# Editing a nanobody against a DUF4176 protein

The starting design is a 115-residue nanobody (VHH) directed at a DUF4176 domain-containing protein from Latilactobacillus fuchuensis. Every structure and binding effect described here is a computational prediction, not a measurement.

Target sequence: MEQVAFLPLGSIIILRGTVKKLSIAQRGVQLPSEDDGAPRYFDYGAILYPEGLVEDQLVYFNHEQILKVIFEGYRDEDDALIVGELNRILKTLDEDGAPDPFASLREE

Starting nanobody: QVQLQESGGGLVQAGGSLRLSCAVSGITYSRRYDYWYRQAPGKQRELVAIIRSDGSTDYADSAKGRFTISRDNTKNTVYLQMDNLKPEDTAVYYCNAYILGQQYWGQGTQVTVSS

Residues are numbered sequentially along each chain, without an antibody numbering scheme.

The binder's CDR1 faces an acidic surface: Y29 hydrogen-bonds to target D94, S30 to target E64, and R31 forms salt bridges with target D43 and D94. Binder Y33, Y35, L47, I50, R52, D58 and Y98 line the target stretch from D94 to R106. In CDR3, L100 lies against target P39, Y41 and L93.

Each design below is made from, and compared with, the best one so far, called the working design.

## S56N

Binder S56, in CDR2, only grazes target R106. With S56N, the binder should hold the target about as avidly as the working design does. The asparagine finds no lasting partner, suggesting that this exchange of small polar residues lies too far out to matter. The edit is not kept.

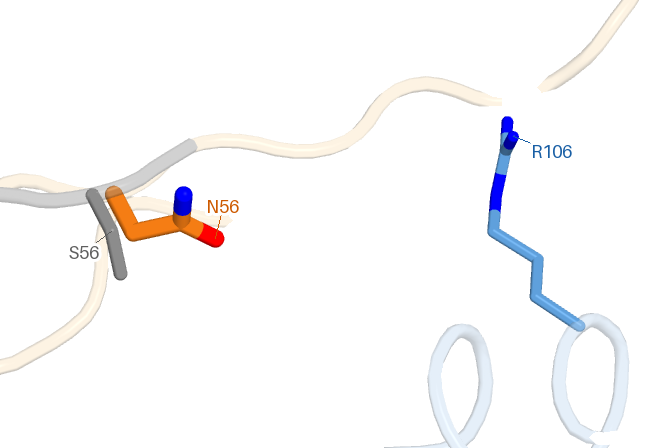
S56N near target R106, with the old side chain in gray, the new one in orange and target residues in blue. Here and below, any dashes link polar atoms that lie close in one sampled model; the text counts only contacts that most of the models share.

## Y29I

Binder Y29, in CDR1, rests against target Y41 and D94 and hydrogen-bonds to D94. In the prediction, Y29I appears to impair binding severely, and the binder cannot be placed reliably. Isoleucine offers neither a flat ring nor a hydroxyl, and either loss could be responsible. Y29 stays.

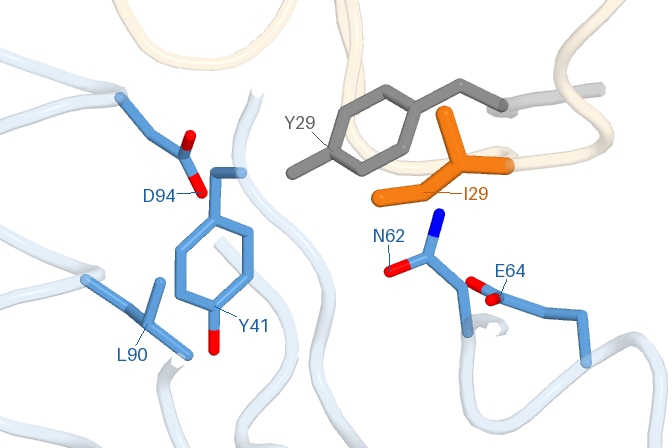
Y29I among target Y41, N62, E64, L90 and D94.

## Y29F

This edit keeps the ring that binder Y29 sets against target Y41 and D94, removing only the hydroxyl. Following Y29F, the complex is predicted to be far less stable, again with no dependable arrangement. A ring alone seems insufficient, which points to the hydrogen bond with D94 as an important part of the tyrosine's role. The edit is dropped.

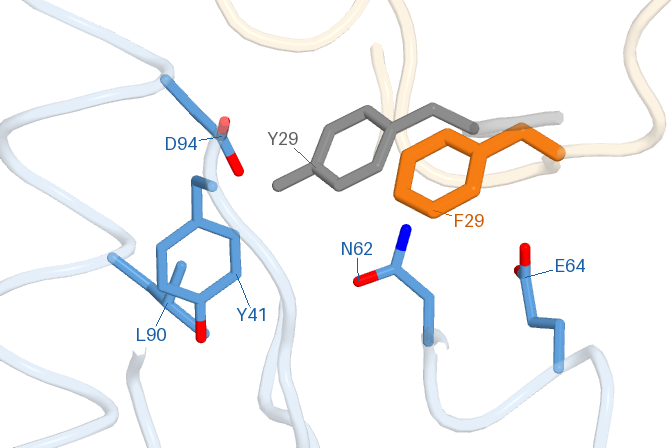
Y29F with target Y41, N62, E64, L90 and D94.

## Y59F/L100A

Binder Y59, in CDR2, brushes target F102, while L100, in CDR3, contacts target P39, Y41 and L93. The modelled effect of Y59F/L100A is a probable improvement, and both edits enter the working design.

F59 remains peripheral, and A100 keeps the contact with L93. Elsewhere, binder R31 settles against target D94 and binder Y98 gains a hydrogen bond to the backbone of target L93, although binder Y33 loses touch with target E95. The smaller alanine may let the neighboring residues seat more closely, but neither edit is tested alone, so the credit belongs to the pair.

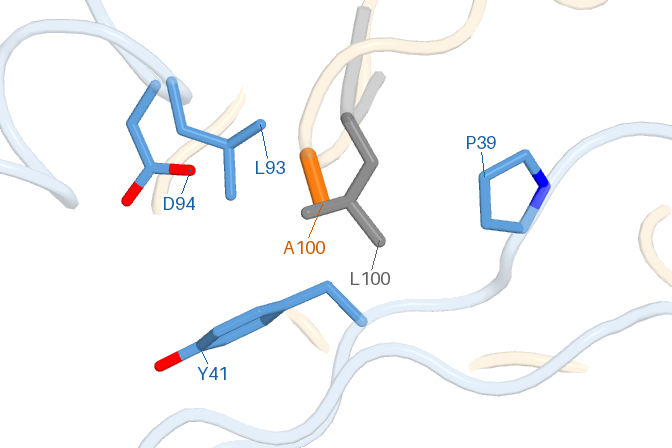
L100A beside target P39, Y41, L93 and D94.

## S53Q/A100Y

Binder S53, in CDR2, now only skims target E95, and A100 sits against target L93. The computed effect of S53Q/A100Y is strongly unfavorable, with no trustworthy binding geometry. A tyrosine may be too bulky for the space around position 100, though the longer glutamine could also interfere. Both edits are discarded.

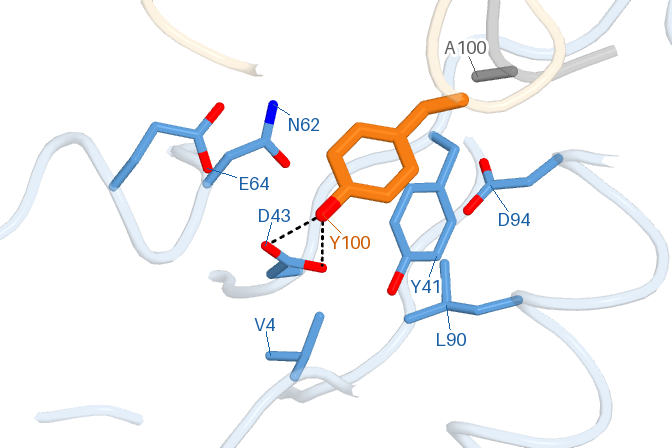
A100Y with target residues including Y41, D43, L90 and D94.

## Y29K/Y35P

In the working design, binder Y29 contacts target Y41, N62 and D94, hydrogen-bonding to D94 and, through a backbone interaction, to E64. Binder Y35, also in CDR1, lies against target P99 and hydrogen-bonds to its backbone. After Y29K/Y35P, the predicted affinity is far lower, and the binder's position is uncertain.

Lysine suits an acidic surface in charge but lacks tyrosine's shape. Proline cannot supply the bond to P99 and may distort the binder's backbone. Either could account for the result, and neither is kept.

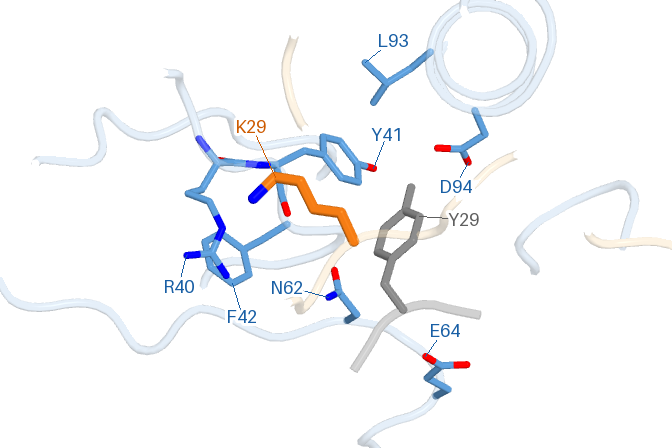
Y29K laid onto the earlier design's pose, near target Y41, N62, E64 and D94.

## I27L/Y29H

Binder I27, in CDR1, makes only glancing contact with target R40, while Y29 spans target Y41, N62 and D94. The binder with I27L/Y29H is expected to bind far less avidly than the working design.

L27 reaches target F42. H29 still contacts Y41 and N62 but loses D94 and the backbone bond to E64, and binder T28 no longer rests against target E64 and Q65. Histidine is probably too short to reach D94, in keeping with the other replacements that lack tyrosine's hydroxyl, although I27L may contribute. The working design is unchanged.

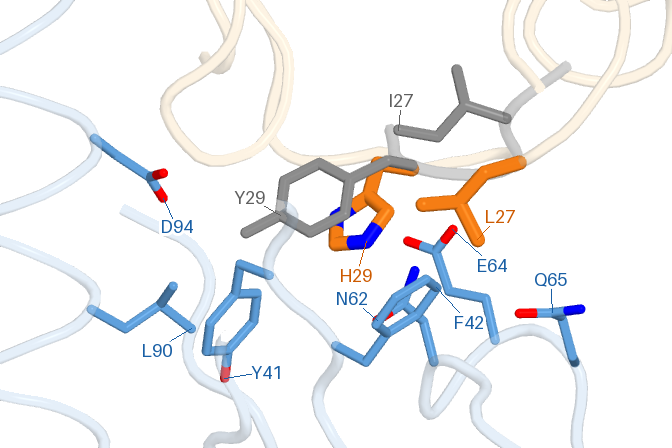
Y29H and I27L with target Y41, F42, N62, E64, Q65 and D94.

## S30D/Y35T

Binder S30 makes side-chain and backbone hydrogen bonds with target E64, and Y35 engages target P99. S30D/Y35T appears in the model to weaken binding greatly, leaving no well-defined complex. Aspartate would put a negative charge beside E64, and threonine is probably too short to reach P99. The two effects cannot be separated, and both edits are dropped.

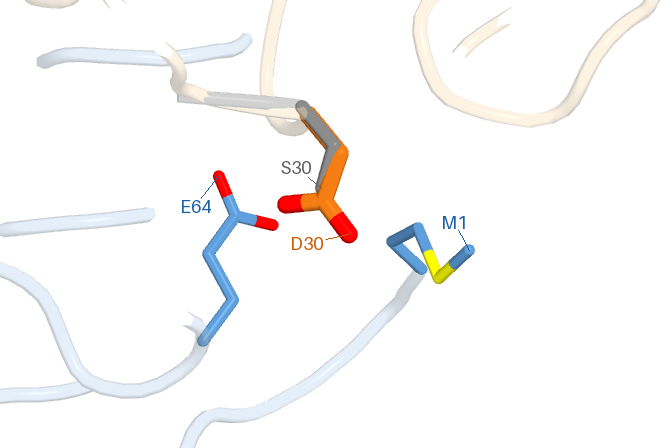
S30D laid onto the earlier design's pose, with target M1 and E64.

## Y33L/I50L

Binder Y33, in CDR1, contacts target A98, and I50, in CDR2, nestles against target D100 and F102. Following Y33L/I50L, the computed complex is much less stable and has no reliable orientation. Both new residues are hydrophobic, so shape may be the issue: one edit removes a flat ring with its hydroxyl, and the other moves a branch point next to F102. Neither is carried forward.

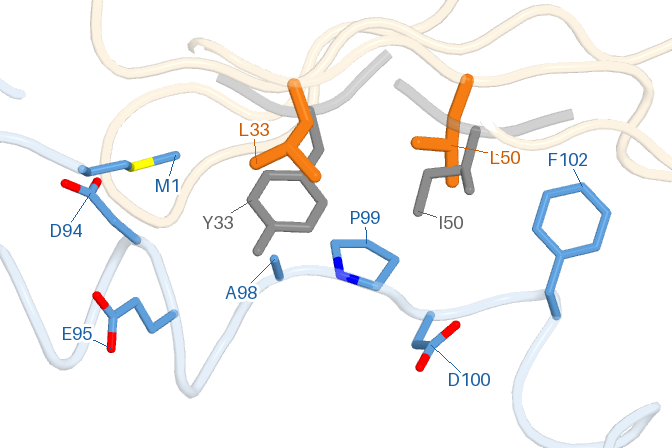
Y33L and I50L along target D94, E95, A98, P99, D100 and F102.

## R31E/R52N

Binder R31 contacts target V4 and forms salt bridges with target D43 and D94. Binder R52, in CDR2, pairs with target D100. The prediction for R31E/R52N is a probable severe impairment, with the binder's placement unresolved. Glutamate would turn attraction into repulsion, and neutral asparagine cannot form a salt bridge. The target's acidic groups likely need positive partners, though the share of each edit is unknown. Both arginines stay.

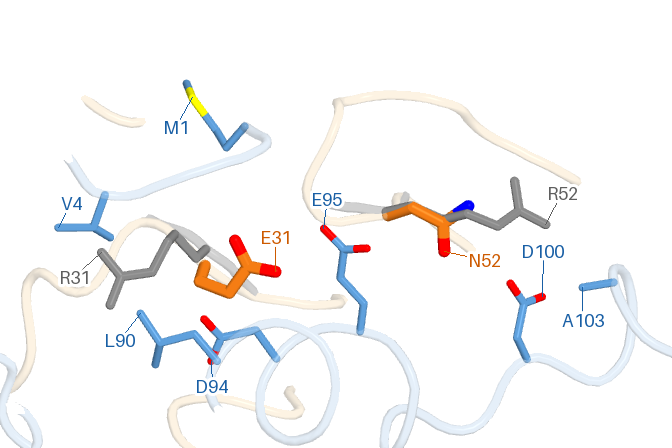
R31E and R52N laid onto the earlier design's pose, near target V4, D94, E95 and D100.

## G26M

Binder G26, in CDR1, has only marginal contact with target R40. G26M is computed to be highly unfavorable, and no convincing complex emerges. The contacts do not explain this. Glycine can adopt backbone angles that other residues resist, so methionine may reshape the loop that presents Y29, S30 and R31. G26 is retained.

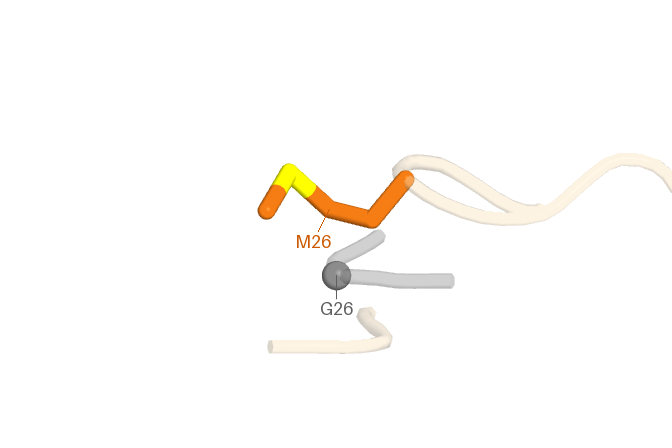
G26M, with no target residue close enough to be drawn.

## Y33W

Binder Y33 touches target A98, and this edit enlarges its ring system. After Y33W, the predicted affinity is higher, and the edit joins the working design.

W33 keeps A98, extends to target E95 and D100, and hydrogen-bonds to the backbone of target D94. The indole probably suits this spot because it combines a broad face with an NH donor, neither of which the earlier leucine offered. The binder's N-terminus also engages: Q1 meets target G37, while V2 forms a backbone-to-backbone hydrogen bond with G37 and leans on target P39.

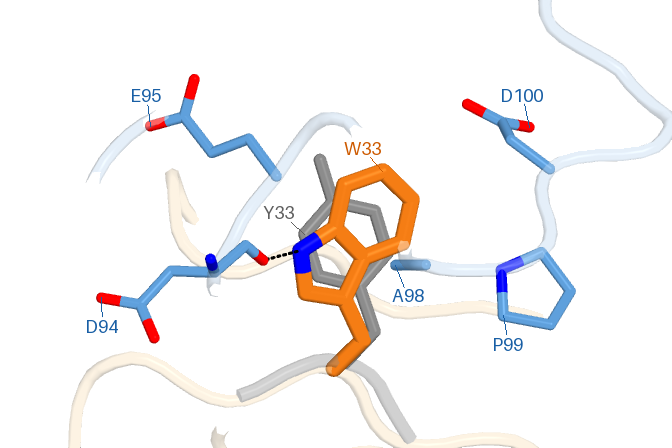
Y33W against target D94, E95, A98, P99 and D100.

## D58W/Q102I

Binder D58, in CDR2, lies against target F102. Binder Q102, in CDR3, contacts target P39 and R40 and hydrogen-bonds to the backbone of target A38 and R40. With D58W/Q102I, the binder is predicted to bind much less avidly than the working design, and its position becomes uncertain. Isoleucine has no amide for bonding to the target loop, and tryptophan may crowd F102. Either could be at fault, and both are set aside.

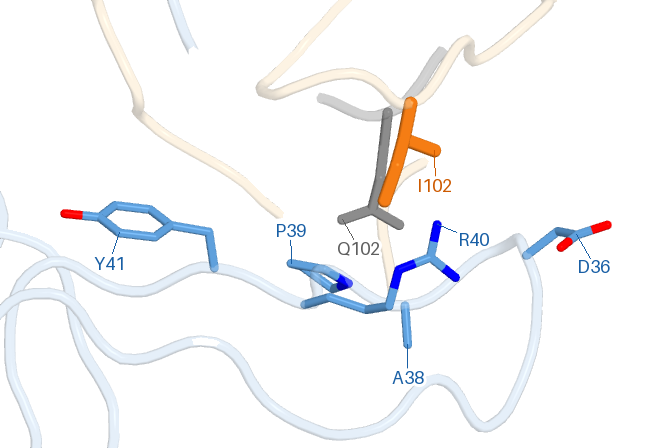
Q102I laid onto the earlier design's pose, beside target A38, P39, R40 and Y41.

## Y104T

Binder Y104, in CDR3, rests on target G37. Y104T appears to reduce predicted binding sharply. The threonine makes no persistent target contact, and binder Q1 and V2 lose their hold on the loop containing G37 and P39. A new contact between binder Q103 and target P99 does not compensate. The tyrosine may be the right size both to cover G37 and to support the neighboring N-terminus, and it stays.

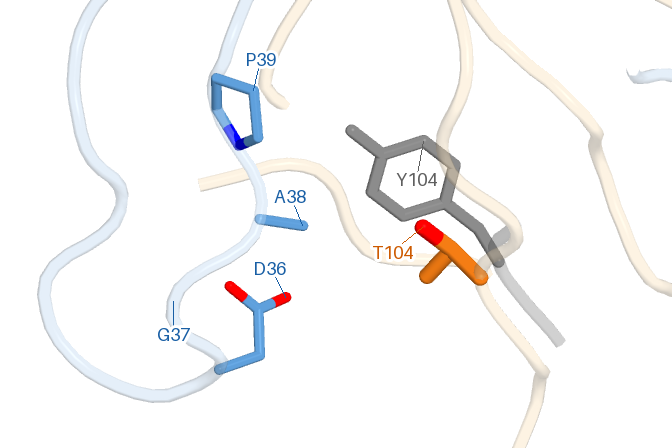
Y104T near target D36, G37, A38 and P39.

## D58I

Here binder D58, the neighbor of target F102, is changed alone. Following D58I, the complex is expected to be far less stable, with no clear docking arrangement. A hydrophobic residue might seem a natural partner for phenylalanine, and the lost contact alone does not explain the result. The aspartate may help position binder R52 or offset the charge of nearby target R106, roles that neither isoleucine nor tryptophan could fill. D58 remains.

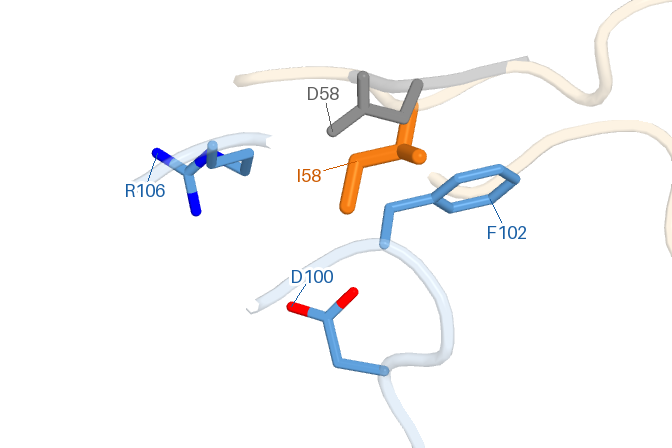
D58I laid onto the earlier design's pose, with target D100, F102 and R106.

## Y35D/I50R

Binder Y35 contacts target P99 and bonds to its backbone, while I50 meets target D100 and F102. For Y35D/I50R, the model indicates a probable large impairment and cannot place the binder dependably. Arginine could in principle pair with D100, but both edits push charges into a closely fitted patch around P99 and F102, where shedding water is likely to be costly. Neither is adopted.

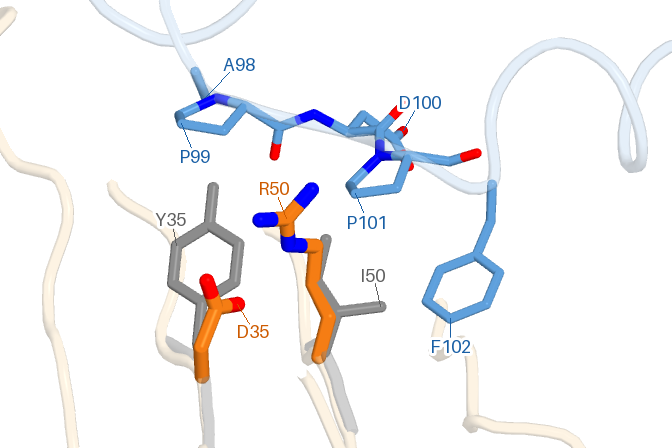
I50R and Y35D laid onto the earlier design's pose, along target A98, P99, D100, P101 and F102.

## T28R/Y104W

Binder T28, in CDR1, touches target E64 and Q65 and has a backbone hydrogen bond with target N62. Binder Y104 covers target G37. T28R/Y104W is predicted to be very unfavorable.

R28 keeps the backbone bond but loses E64 and Q65, so its charge gains no salt bridge. W104 has no stable target contact, and binder Q1 and V2 disengage. The resemblance to Y104T suggests that position 104 needs tyrosine's particular shape, though T28R may share the blame. Both edits are dropped.

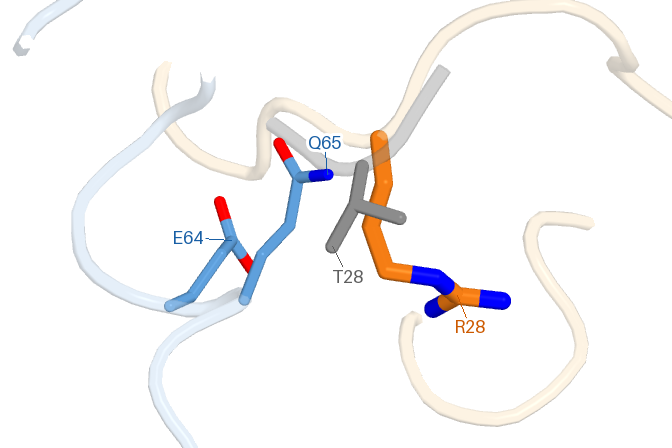
T28R beside target E64 and Q65.

## S53Y

Binder S53 makes only faint contact with target E95. After S53Y, the computed affinity is lower. Y53 lies against E95 and hydrogen-bonds to it, but binder Q1 and V2 lose their contacts with the G37–P39 loop. The larger side chain may tilt the binder, making a local gain at the expense of a distant edge. S53 stays.

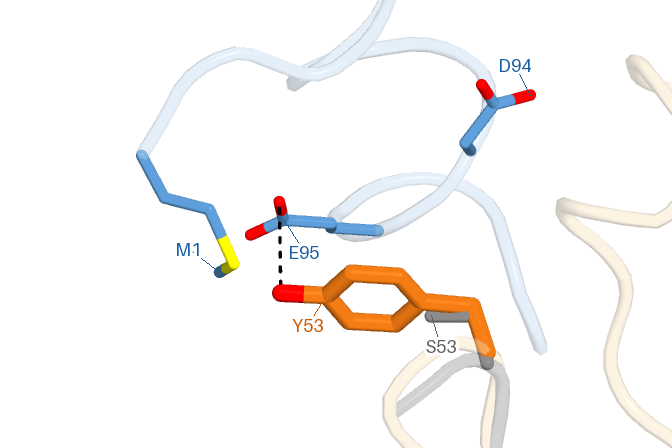
S53Y with target M1, D94 and E95.

## The final design

The best design overall carries Y33W/Y59F/L100A. It is predicted to bind far better than the starting nanobody, and its interface is modelled with confidence.

Final nanobody: QVQLQESGGGLVQAGGSLRLSCAVSGITYSRRWDYWYRQAPGKQRELVAIIRSDGSTDFADSAKGRFTISRDNTKNTVYLQMDNLKPEDTAVYYCNAYIAGQQYWGQGTQVTVSS

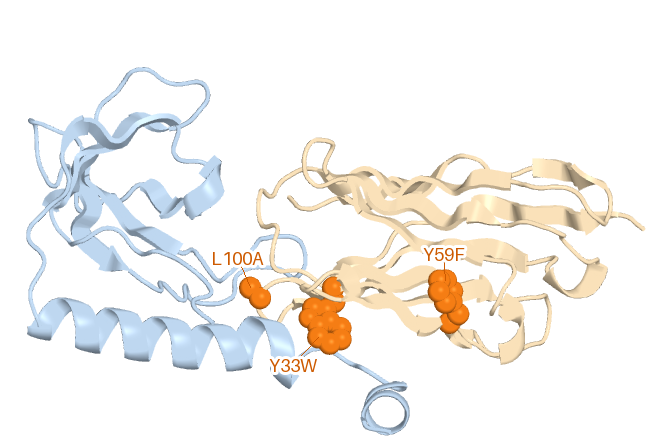
The whole final complex, with the target in pale blue, the binder in pale orange and the side chains that differ from the start as orange spheres.

## What this target wants from a binder

The predictions favor a binder built around target D94 and its neighbors. Single edits support tyrosine at binder position 29, whose hydroxyl reaches D94, and tryptophan at 33, which bonds to the D94 backbone and covers E95, A98 and D100. They also favor keeping glycine at 26, aspartate at 58, tyrosine at 104 and a small serine at 53.

Evidence from paired edits is less specific. It favors arginines at binder positions 31 and 52 for target D43, D94 and D100, serine at 30 for target E64, and glutamine at 102 for the backbone of target A38 and R40. Binder Y35 and I50 appear to suit the patch around target P99 and F102, which the unedited L47 and Y98 also contact. Alanine at 100, accompanied by F59, is preferred beside target L93.

The changes to avoid, according to these models, are removing the Y29 hydroxyl, placing acidic residues opposite the target's acidic groups, and burying new charges near target P99 and F102. An added contact is also no guarantee of better predicted binding, especially if it comes at the cost of the binder's N-terminal hold on target G37 and P39.